# Tuning a minibinder against a bacterial four-helix bundle

The starting design is a helical minibinder of 76 residues that lays its first helix along the target, a bacterial four-helix bundle protein. All structures and outcomes here are computed predictions, not experimental measurements.

Target: MKEDMKERTFQFATRIVKLCRVLDDTPGAARTLAKQLLRSGTSIGANVEEGQGSQSKADFVSKYSIACKEARETHYWLRLLVASELMTESRLSELIDESNQLIAILTTIIKKTKEGMK

Starting design: DDWRIYFIFGYHVGLVEPAADSGDEEAFEEAVERLARFVRRVVERIRSDEERRELLERIYSSLPSRIARRVRRLLR

Folding the sequences together gives this model.
Amino acid sequence: MKEDMKERTFQFATRIVKLCRVLDDTPGAARTLAKQLLRSGTSIGANVEEGQGSQSKADFVSKYSIACKEARETHYWLRLLVASELMTESRLSELIDESNQLIAILTTIIKKTKEGMK
Amino acid sequence: DDWRIYFIFGYHVGLVEPAADSGDEEAFEEAVERLARFVRRVVERIRSDEERRELLERIYSSLPSRIARRVRRLLR
Repeated sequence: MKEDMKERTFQFATRIVKLCRVLDDTPGAARTLAKQLLRSGTSIGANVEEGQGSQSKADFVSKYSIACKEARETHYWLRLLVASELMTESRLSELIDESNQLIAILTTIIKKTKEGMK
Repeated sequence: DDWRIYFIFGYHVGLVEPAADSGDEEAFEEAVERLARFVRRVVERIRSDEERRELLERIYSSLPSRIARRVRRLLR
């Protein structure tokens, strides 16, 4: 993977951390969802980092599949925060869009890596 | 190391979809141009015209038709 994917998922993780700090100010559902969001949102980049060091196709696909799963979970939590009115759409629209883009990119990377260019 | 080439290929292909979804034709064209430049770099290392042609056709068949037509056009 080129450095762009590592940097992109790292920057996404920093935005997730900042959001979770804001959510942690409110006990109950907001704080609880923040914990889930923090774990999933930072795991995307962590798995991309591990995948970059892969020595085999199978290991690379495994790490990127986990990153994709975490991106789908993160996308879900962000939309839930808006739907539950714990955050406004205007505040989260950029993160929601980026999480959706990460899902698309990761899905395509996995597909092309598994298929090759036969 | 062949699978790493497909990884980089997948990255470039994956960038095209968000650009297309934005409705910004210039962003879409830029993403397609980046994909085409990557493809050119890969095929230019192949000395055999037949192998190069074979690889290009495999690349085009792995892409959505709209993207394949634009990449093919850019590689002329």

At one end of helix 1, binder Trp3 rests on target Ser56, Lys57 and Phe60, while binder Arg4 hydrogen-bonds to the backbone of target Ser54. In the middle, the binder's Phe7 and Tyr11 cover a largely hydrophobic patch that includes the target's Met1, Met5, Phe60, Tyr64, Ile105 and Ile109. Binder Tyr6, Phe9, Val13, Leu15 and Pro18 meet target Gly116, Lys112, Thr108, Ile105 and Gln101, respectively. From helix 3, binder Ser62 makes a backbone hydrogen bond to target Lys112.

Every mutation is in the binder. Each candidate is built on and compared with the baseline, the best design so far.

## Tyr11Leu

With Tyr11Leu, predicted affinity decreases. The tyrosine spans target Met1, Asp4, Met5, Ile105 and Ile109, whereas the leucine candidate has no reliable docked position. Leucine is hydrophobic too, so what it lacks may be the reach and flat face of a ring.

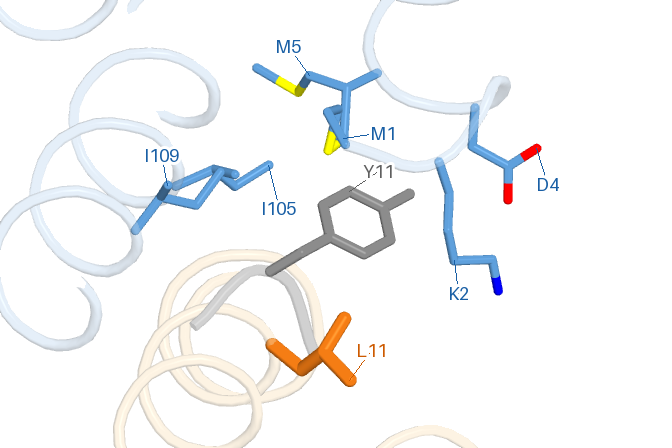
Tyr11Leu overlaid on the earlier pose near target Met1, Met5, Ile105 and Ile109, with the old side chain gray, the new one orange and target residues blue. Throughout, dashed lines are the polar contacts of just the one model drawn; the description keeps to bonds found in a majority of the models.

## Tyr6Phe

Tyr6Phe leaves predicted affinity about the same. Either ring lies against target Gly116, so the hydroxyl appears dispensable. Binder Arg4 also comes close to the like charge of target Lys2, with no evident net cost. Tyr6 stays.

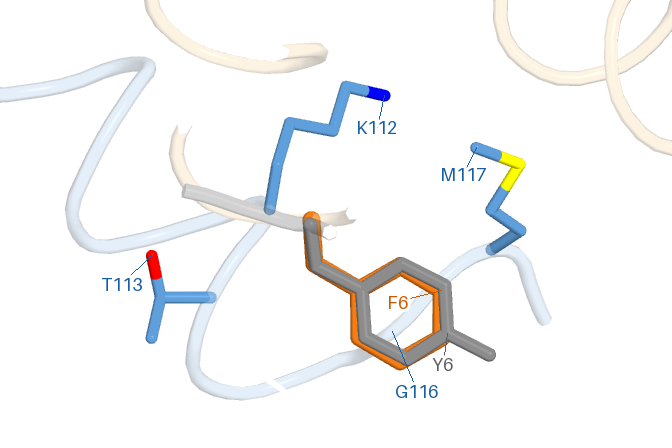
Tyr6Phe beside target Lys112, Thr113, Gly116 and Met117.

## Glu17Phe

Glu17Phe brings a predicted loss. The glutamate, in helix 1, has no persistent target contact, yet with phenylalanine the complex can no longer be modelled with confidence. The contacts do not explain why.

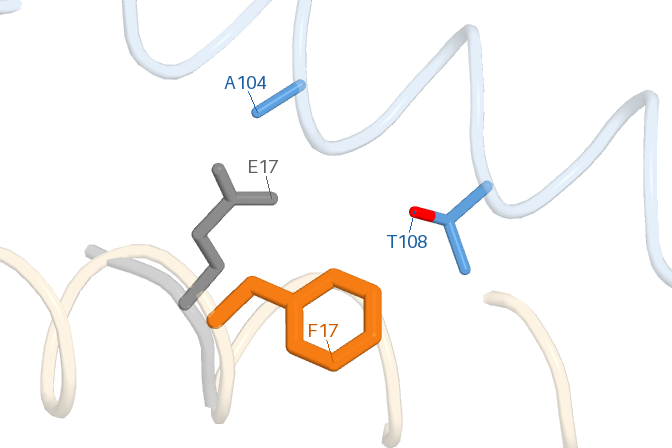
Glu17Phe overlaid on the earlier pose, with target Ala104 and Thr108.

## Val13Glu

Predicted affinity falls with Val13Glu. Valine sits against target Thr108, and the glutamate candidate finds no convincing pose. A longer, charged side chain probably fits poorly where the helices approach closely and a carboxylate would have to shed water.

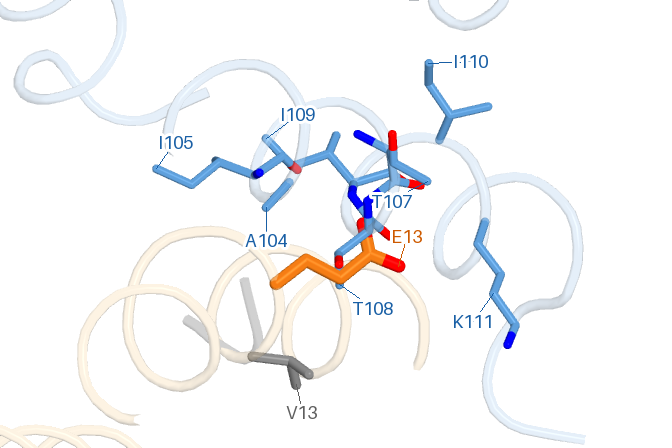
Val13Glu overlaid on the earlier pose, with target Ile105, Thr108 and Ile109.

## Trp3Asp

Trp3Asp gives a predicted loss. The indole covers target Ser56, Lys57 and Phe60; with aspartate, the binder's placement becomes uncertain. One could imagine a salt bridge to Lys57, but a small charged group apparently cannot replace that broad packing surface.

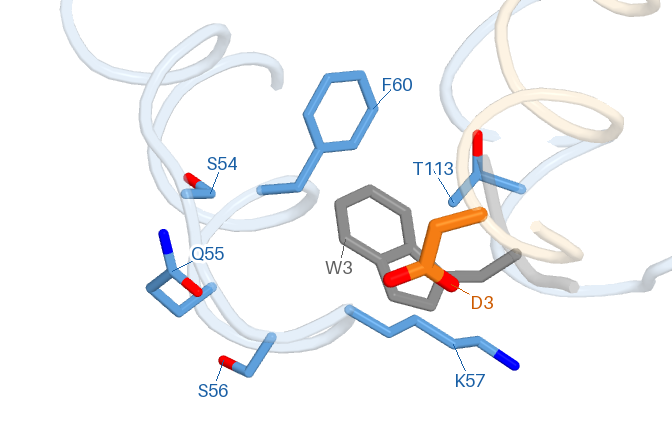
Trp3Asp overlaid on the earlier pose, with target Ser56, Lys57 and Phe60.

## Pro18Val

Pro18Val produces a large predicted gain and becomes the baseline. Proline touches target Gln101, while valine keeps that contact and also reaches Ile105. Binder Glu17 picks up a hydrogen bond to target Thr108 as well. The new hydrophobic contact plausibly helps, as may restoring the backbone NH that proline denies to helix 1.

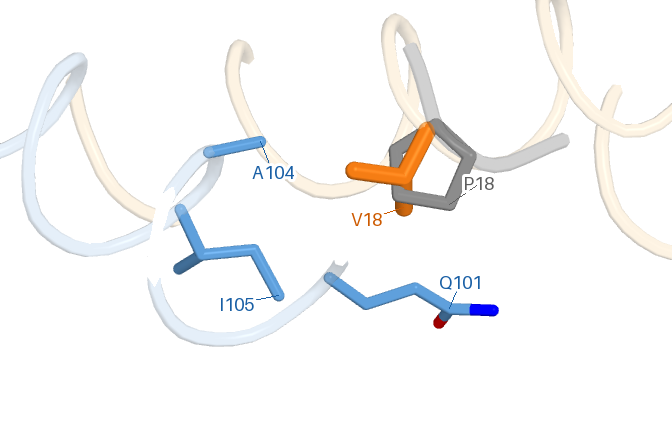
Pro18Val facing target Gln101, Ala104 and Ile105.

## Trp3Ala

Predicted affinity decreases sharply with Trp3Ala. In this baseline the tryptophan contacts target Ser56, Lys57, Phe60 and Thr113, of which alanine keeps only Lys57. The binder also loses the Arg4 hydrogen bond to target Ser54 and the packing of its Tyr6 and Phe9 on target Met117. Since both aspartate and alanine fare worse, the large ring probably seats this whole end of the helix.

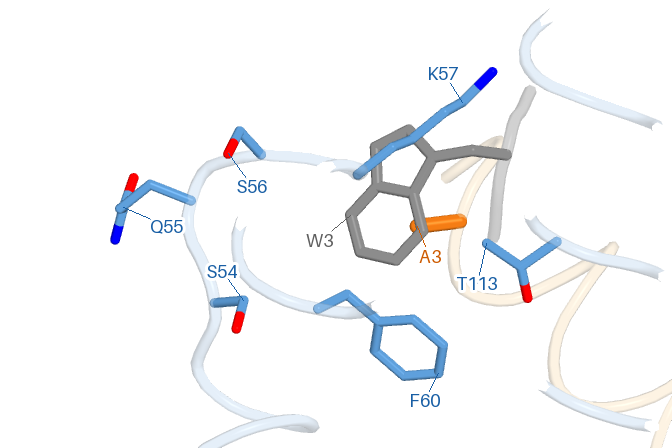
Trp3Ala with target Ser54, Ser56, Lys57, Phe60 and Thr113.

## Ser62Asn

Ser62Asn increases predicted affinity and is carried forward alongside Val18. This helix 3 position keeps its backbone hydrogen bond to target Lys112, and the longer side chain now lies against Met117 in the target's C-terminal tail. That extra packing may account for the gain, which comes even though binder Glu17 loses its bond to target Thr108.

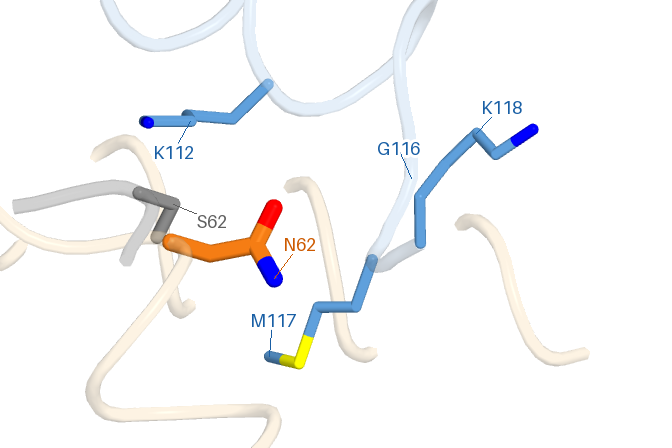
Ser62Asn beside target Lys112, Gly116, Met117 and Lys118.

## Tyr11Phe

There is no appreciable predicted change with Tyr11Phe, so the tyrosine remains. Phenylalanine preserves the contacts with target Asp4, Met5, Ile105 and Ile109 and adds Met1. Set beside the leucine result, this suggests that the ring matters and the hydroxyl contributes little.

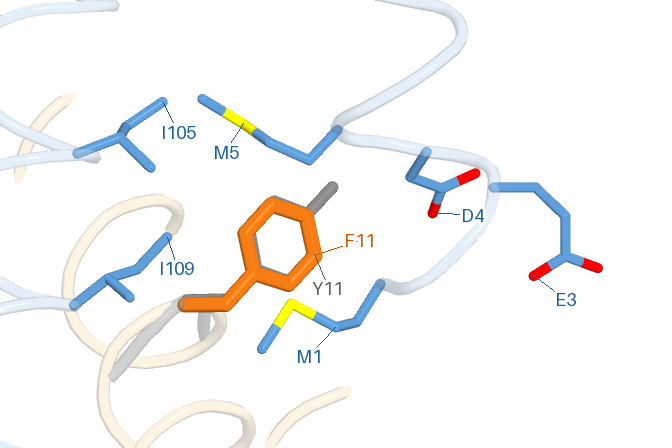
Tyr11Phe among target Met1, Asp4, Met5, Ile105 and Ile109.

## Phe7Ala

Phe7Ala yields a predicted gain and joins the baseline. By this stage the phenylalanine's only steady partner is target Phe60, which alanine also touches. The contacts alone do not explain the improvement. Perhaps the ring is crowded between the helices, and a methyl group lets them settle together more comfortably.

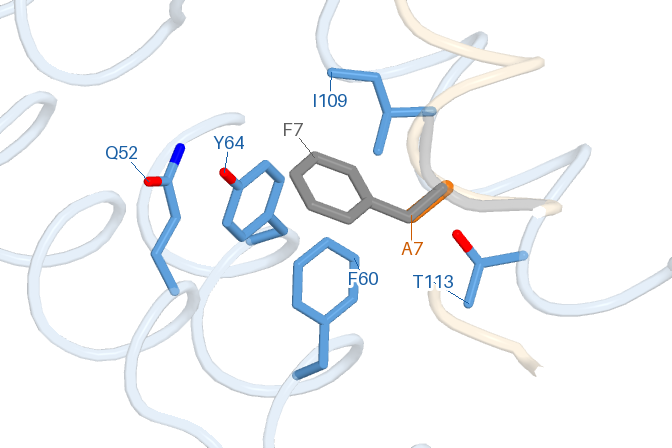
Phe7Ala with target Phe60, Tyr64, Ile109 and Thr113.

## Gly10Ala

Gly10Ala lowers predicted affinity. Glycine just grazes target Thr108, Ile109 and Lys112, whereas the added methyl presses on Ile109 and Lys112. Around it, the contacts rearrange. Binder Tyr6 gains target Lys112, and binder Tyr11 gains target Ile105 and a hydrogen bond to the Glu3 backbone. But binder Trp3 loses target Thr113, and binder Phe9 loses target Lys112 and Met117. Alanine normally suits a helix better than glycine, but here it seems to act as a wedge.

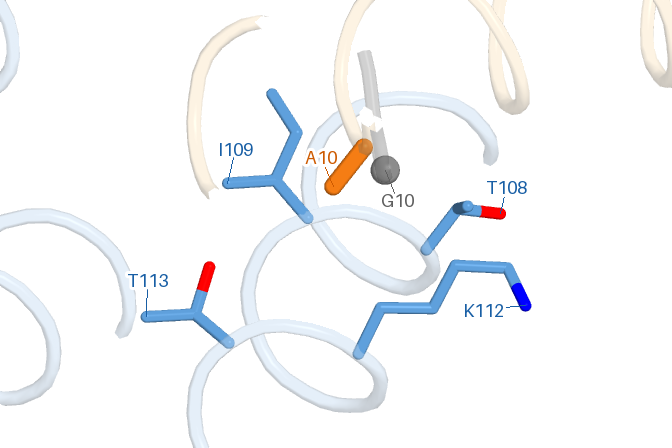
Gly10Ala against target Thr108, Ile109, Lys112 and Thr113.

## Arg58Lys

Predicted affinity holds steady with Arg58Lys. This helix 3 side chain trades target Lys118 for Met117, and binder Tyr11 picks up target Ile105. Both residues are long, flexible and positive, and the target's tail seems to accommodate either. Arg58 is retained.

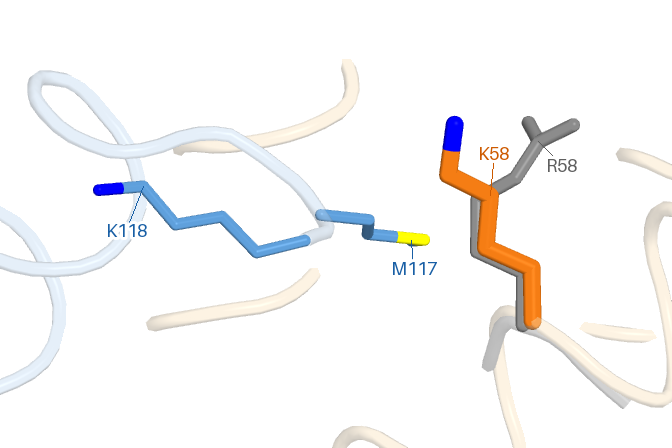
Arg58Lys beside target Met117 and Lys118.

## Ser61Pro

The result of Ser61Pro is a predicted loss. Neither residue has a lasting target contact, so the effect is probably indirect: proline may distort helix 3, and binder Arg58 does lose its contact with target Lys118. The loss comes despite added hydrogen bonds from binder Glu17 and Asn62 to target Thr108 and Lys112, respectively, and binder Tyr11 packing on target Ile105.

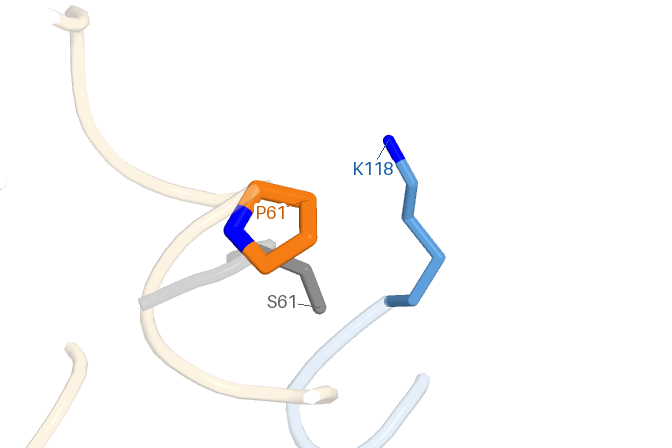
Ser61Pro near target Lys118.

## Tyr11Phe in the Ala7 background

With Ala7 now in place, Tyr11Phe makes no real difference to predicted affinity, and the baseline stands. Tyrosine here touches target Glu3, Met5 and Ile109; phenylalanine touches Met1, Asp4, Met5, Ile105 and Ile109. Met5 and Ile109 are the constant partners, while contacts around them shift with little apparent consequence.

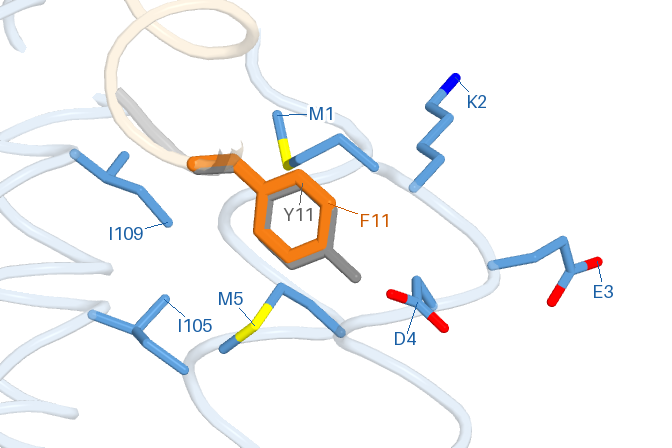
Tyr11Phe with target Met1, Glu3, Asp4, Met5, Ile105 and Ile109.

## Tyr6Val

Tyr6Val is neutral for predicted affinity and is not adopted. Tyrosine lies on target Gly116 and Met117, valine on Lys112 and Gly116. Binder Arg58 meanwhile exchanges its packing on target Lys118 for a hydrogen bond to the Met117 backbone. Position 6 apparently does not need an aromatic ring.

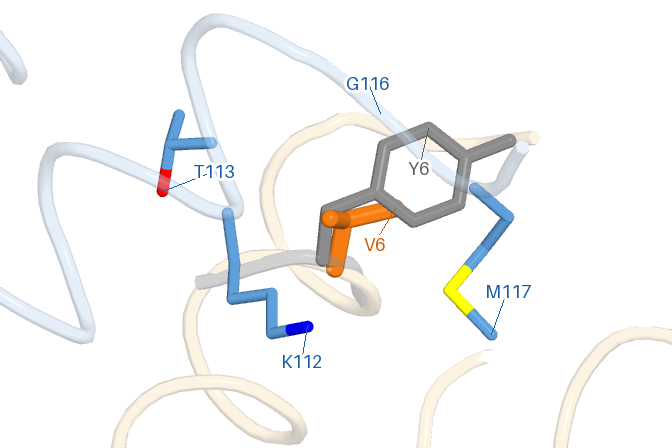
Tyr6Val beside target Lys112, Gly116 and Met117.

## Ser61Arg

Ser61Arg gives neither a predicted gain nor a loss, so serine stays. Unlike serine, arginine reaches the target, hydrogen-bonding to the backbone of Lys118. A bond to a probably mobile, solvent-exposed chain end may be worth little. Tolerance of so large a residue also suggests that proline's problem is its backbone.

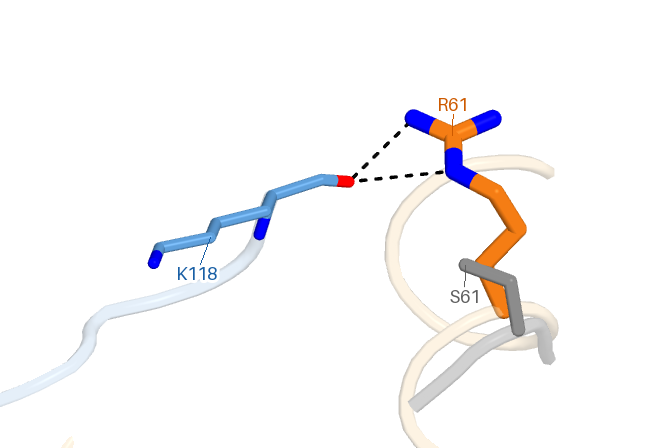
Ser61Arg near target Lys118.

## Arg66Glu

Predicted affinity is essentially unchanged by Arg66Glu, which is set aside. Neither side chain engages the target from this helix 4 position, consistent with the charge reversal mattering little. The bond from binder Glu17 to target Thr108 reappears without a clear benefit.

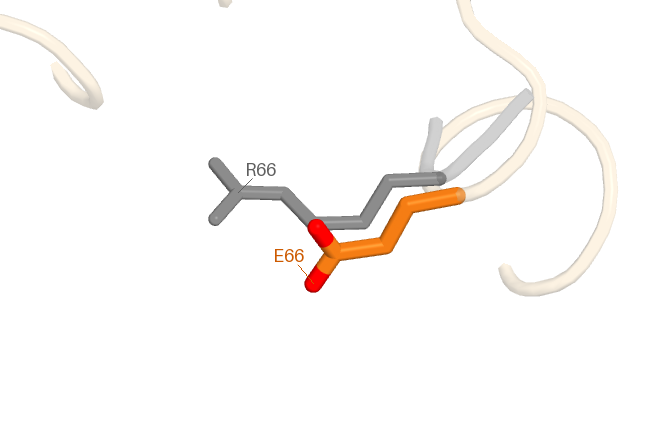
Arg66Glu, with no target residue close enough to be drawn.

## Ser65Pro

Ser65Pro has no notable effect on predicted affinity, and the baseline is kept. Serine and proline both stay clear of the target. The position lies near the start of helix 4, where proline is generally easier to accommodate because the first turn needs no backbone NH for helical hydrogen bonds.

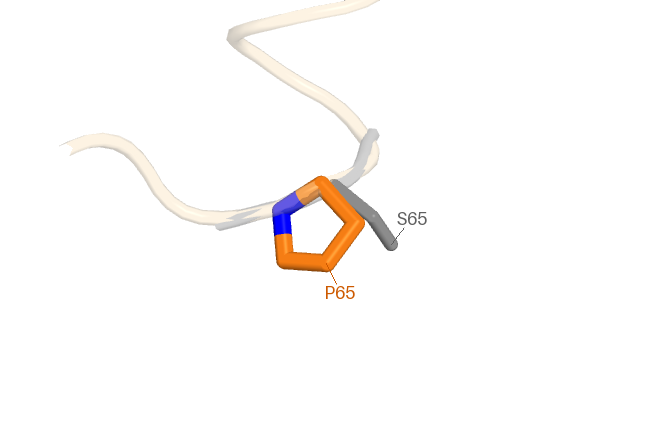
Ser65Pro, with no target residue near enough to show.

## Glu30Leu

With Glu30Leu, predicted affinity stays level, and the mutation is not kept. Neither residue makes a steady contact from this site in helix 2, though binder Tyr11 gains target Met1. The added hydrophobic surface seems to have no partner on the target.

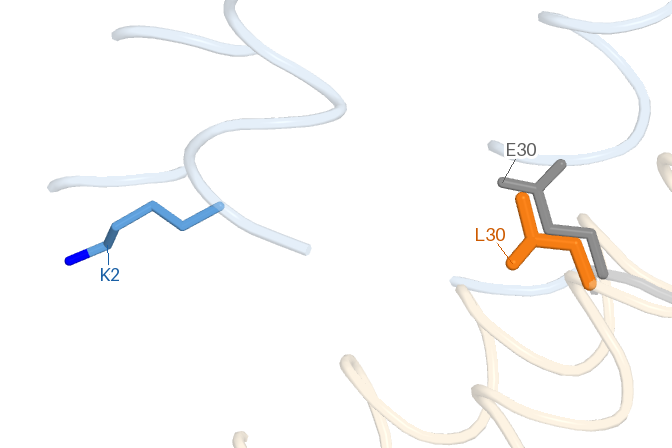
Glu30Leu with target Lys2.

## The final design: Phe7Ala + Pro18Val + Ser62Asn

The best design of the run carries Phe7Ala + Pro18Val + Ser62Asn. Its predicted affinity is far higher than that of the start, with Pro18Val the largest step, and its interface is modelled with confidence.

Final design: DDWRIYAIFGYHVGLVEVAADSGDEEAFEEAVERLARFVRRVVERIRSDEERRELLERIYSNLPSRIARRVRRLLR

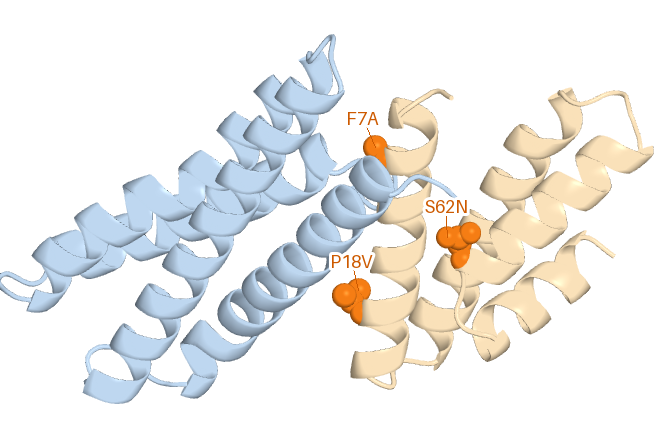
The whole final complex, with the target pale blue, the binder pale orange and the side chains that differ from the start as orange spheres.

## What this target wants from a binder

The predictions favor a helix with large aromatic residues at positions 3 and 11 and small residues between them on the contact face. Binder Trp3 covers target Ser56, Lys57, Phe60 and Thr113, and either tyrosine or phenylalanine at position 11 covers target Met5 and Ile109. Alanine is preferred to phenylalanine at position 7, and glycine to alanine at position 10.

Farther along, the models favor compact hydrophobic side chains: binder Val13 on target Thr108, and binder Val18 on target Gln101 and Ile105. From helix 3, binder Asn62 keeps a backbone hydrogen bond to target Lys112 while packing on Met117, which the binder's Tyr6, Phe9 and Ile59 also touch. Positions 6, 30, 58, 65 and 66 tolerate the substitutions tried.

The predictions argue against shrinking Trp3, removing the ring at position 11, adding bulk at 10, and placing glutamate at 13, phenylalanine at 17 or proline at 18 or 61. Added hydrogen bonds alone do not reliably raise predicted affinity; a close fit along helix 1 appears to matter more.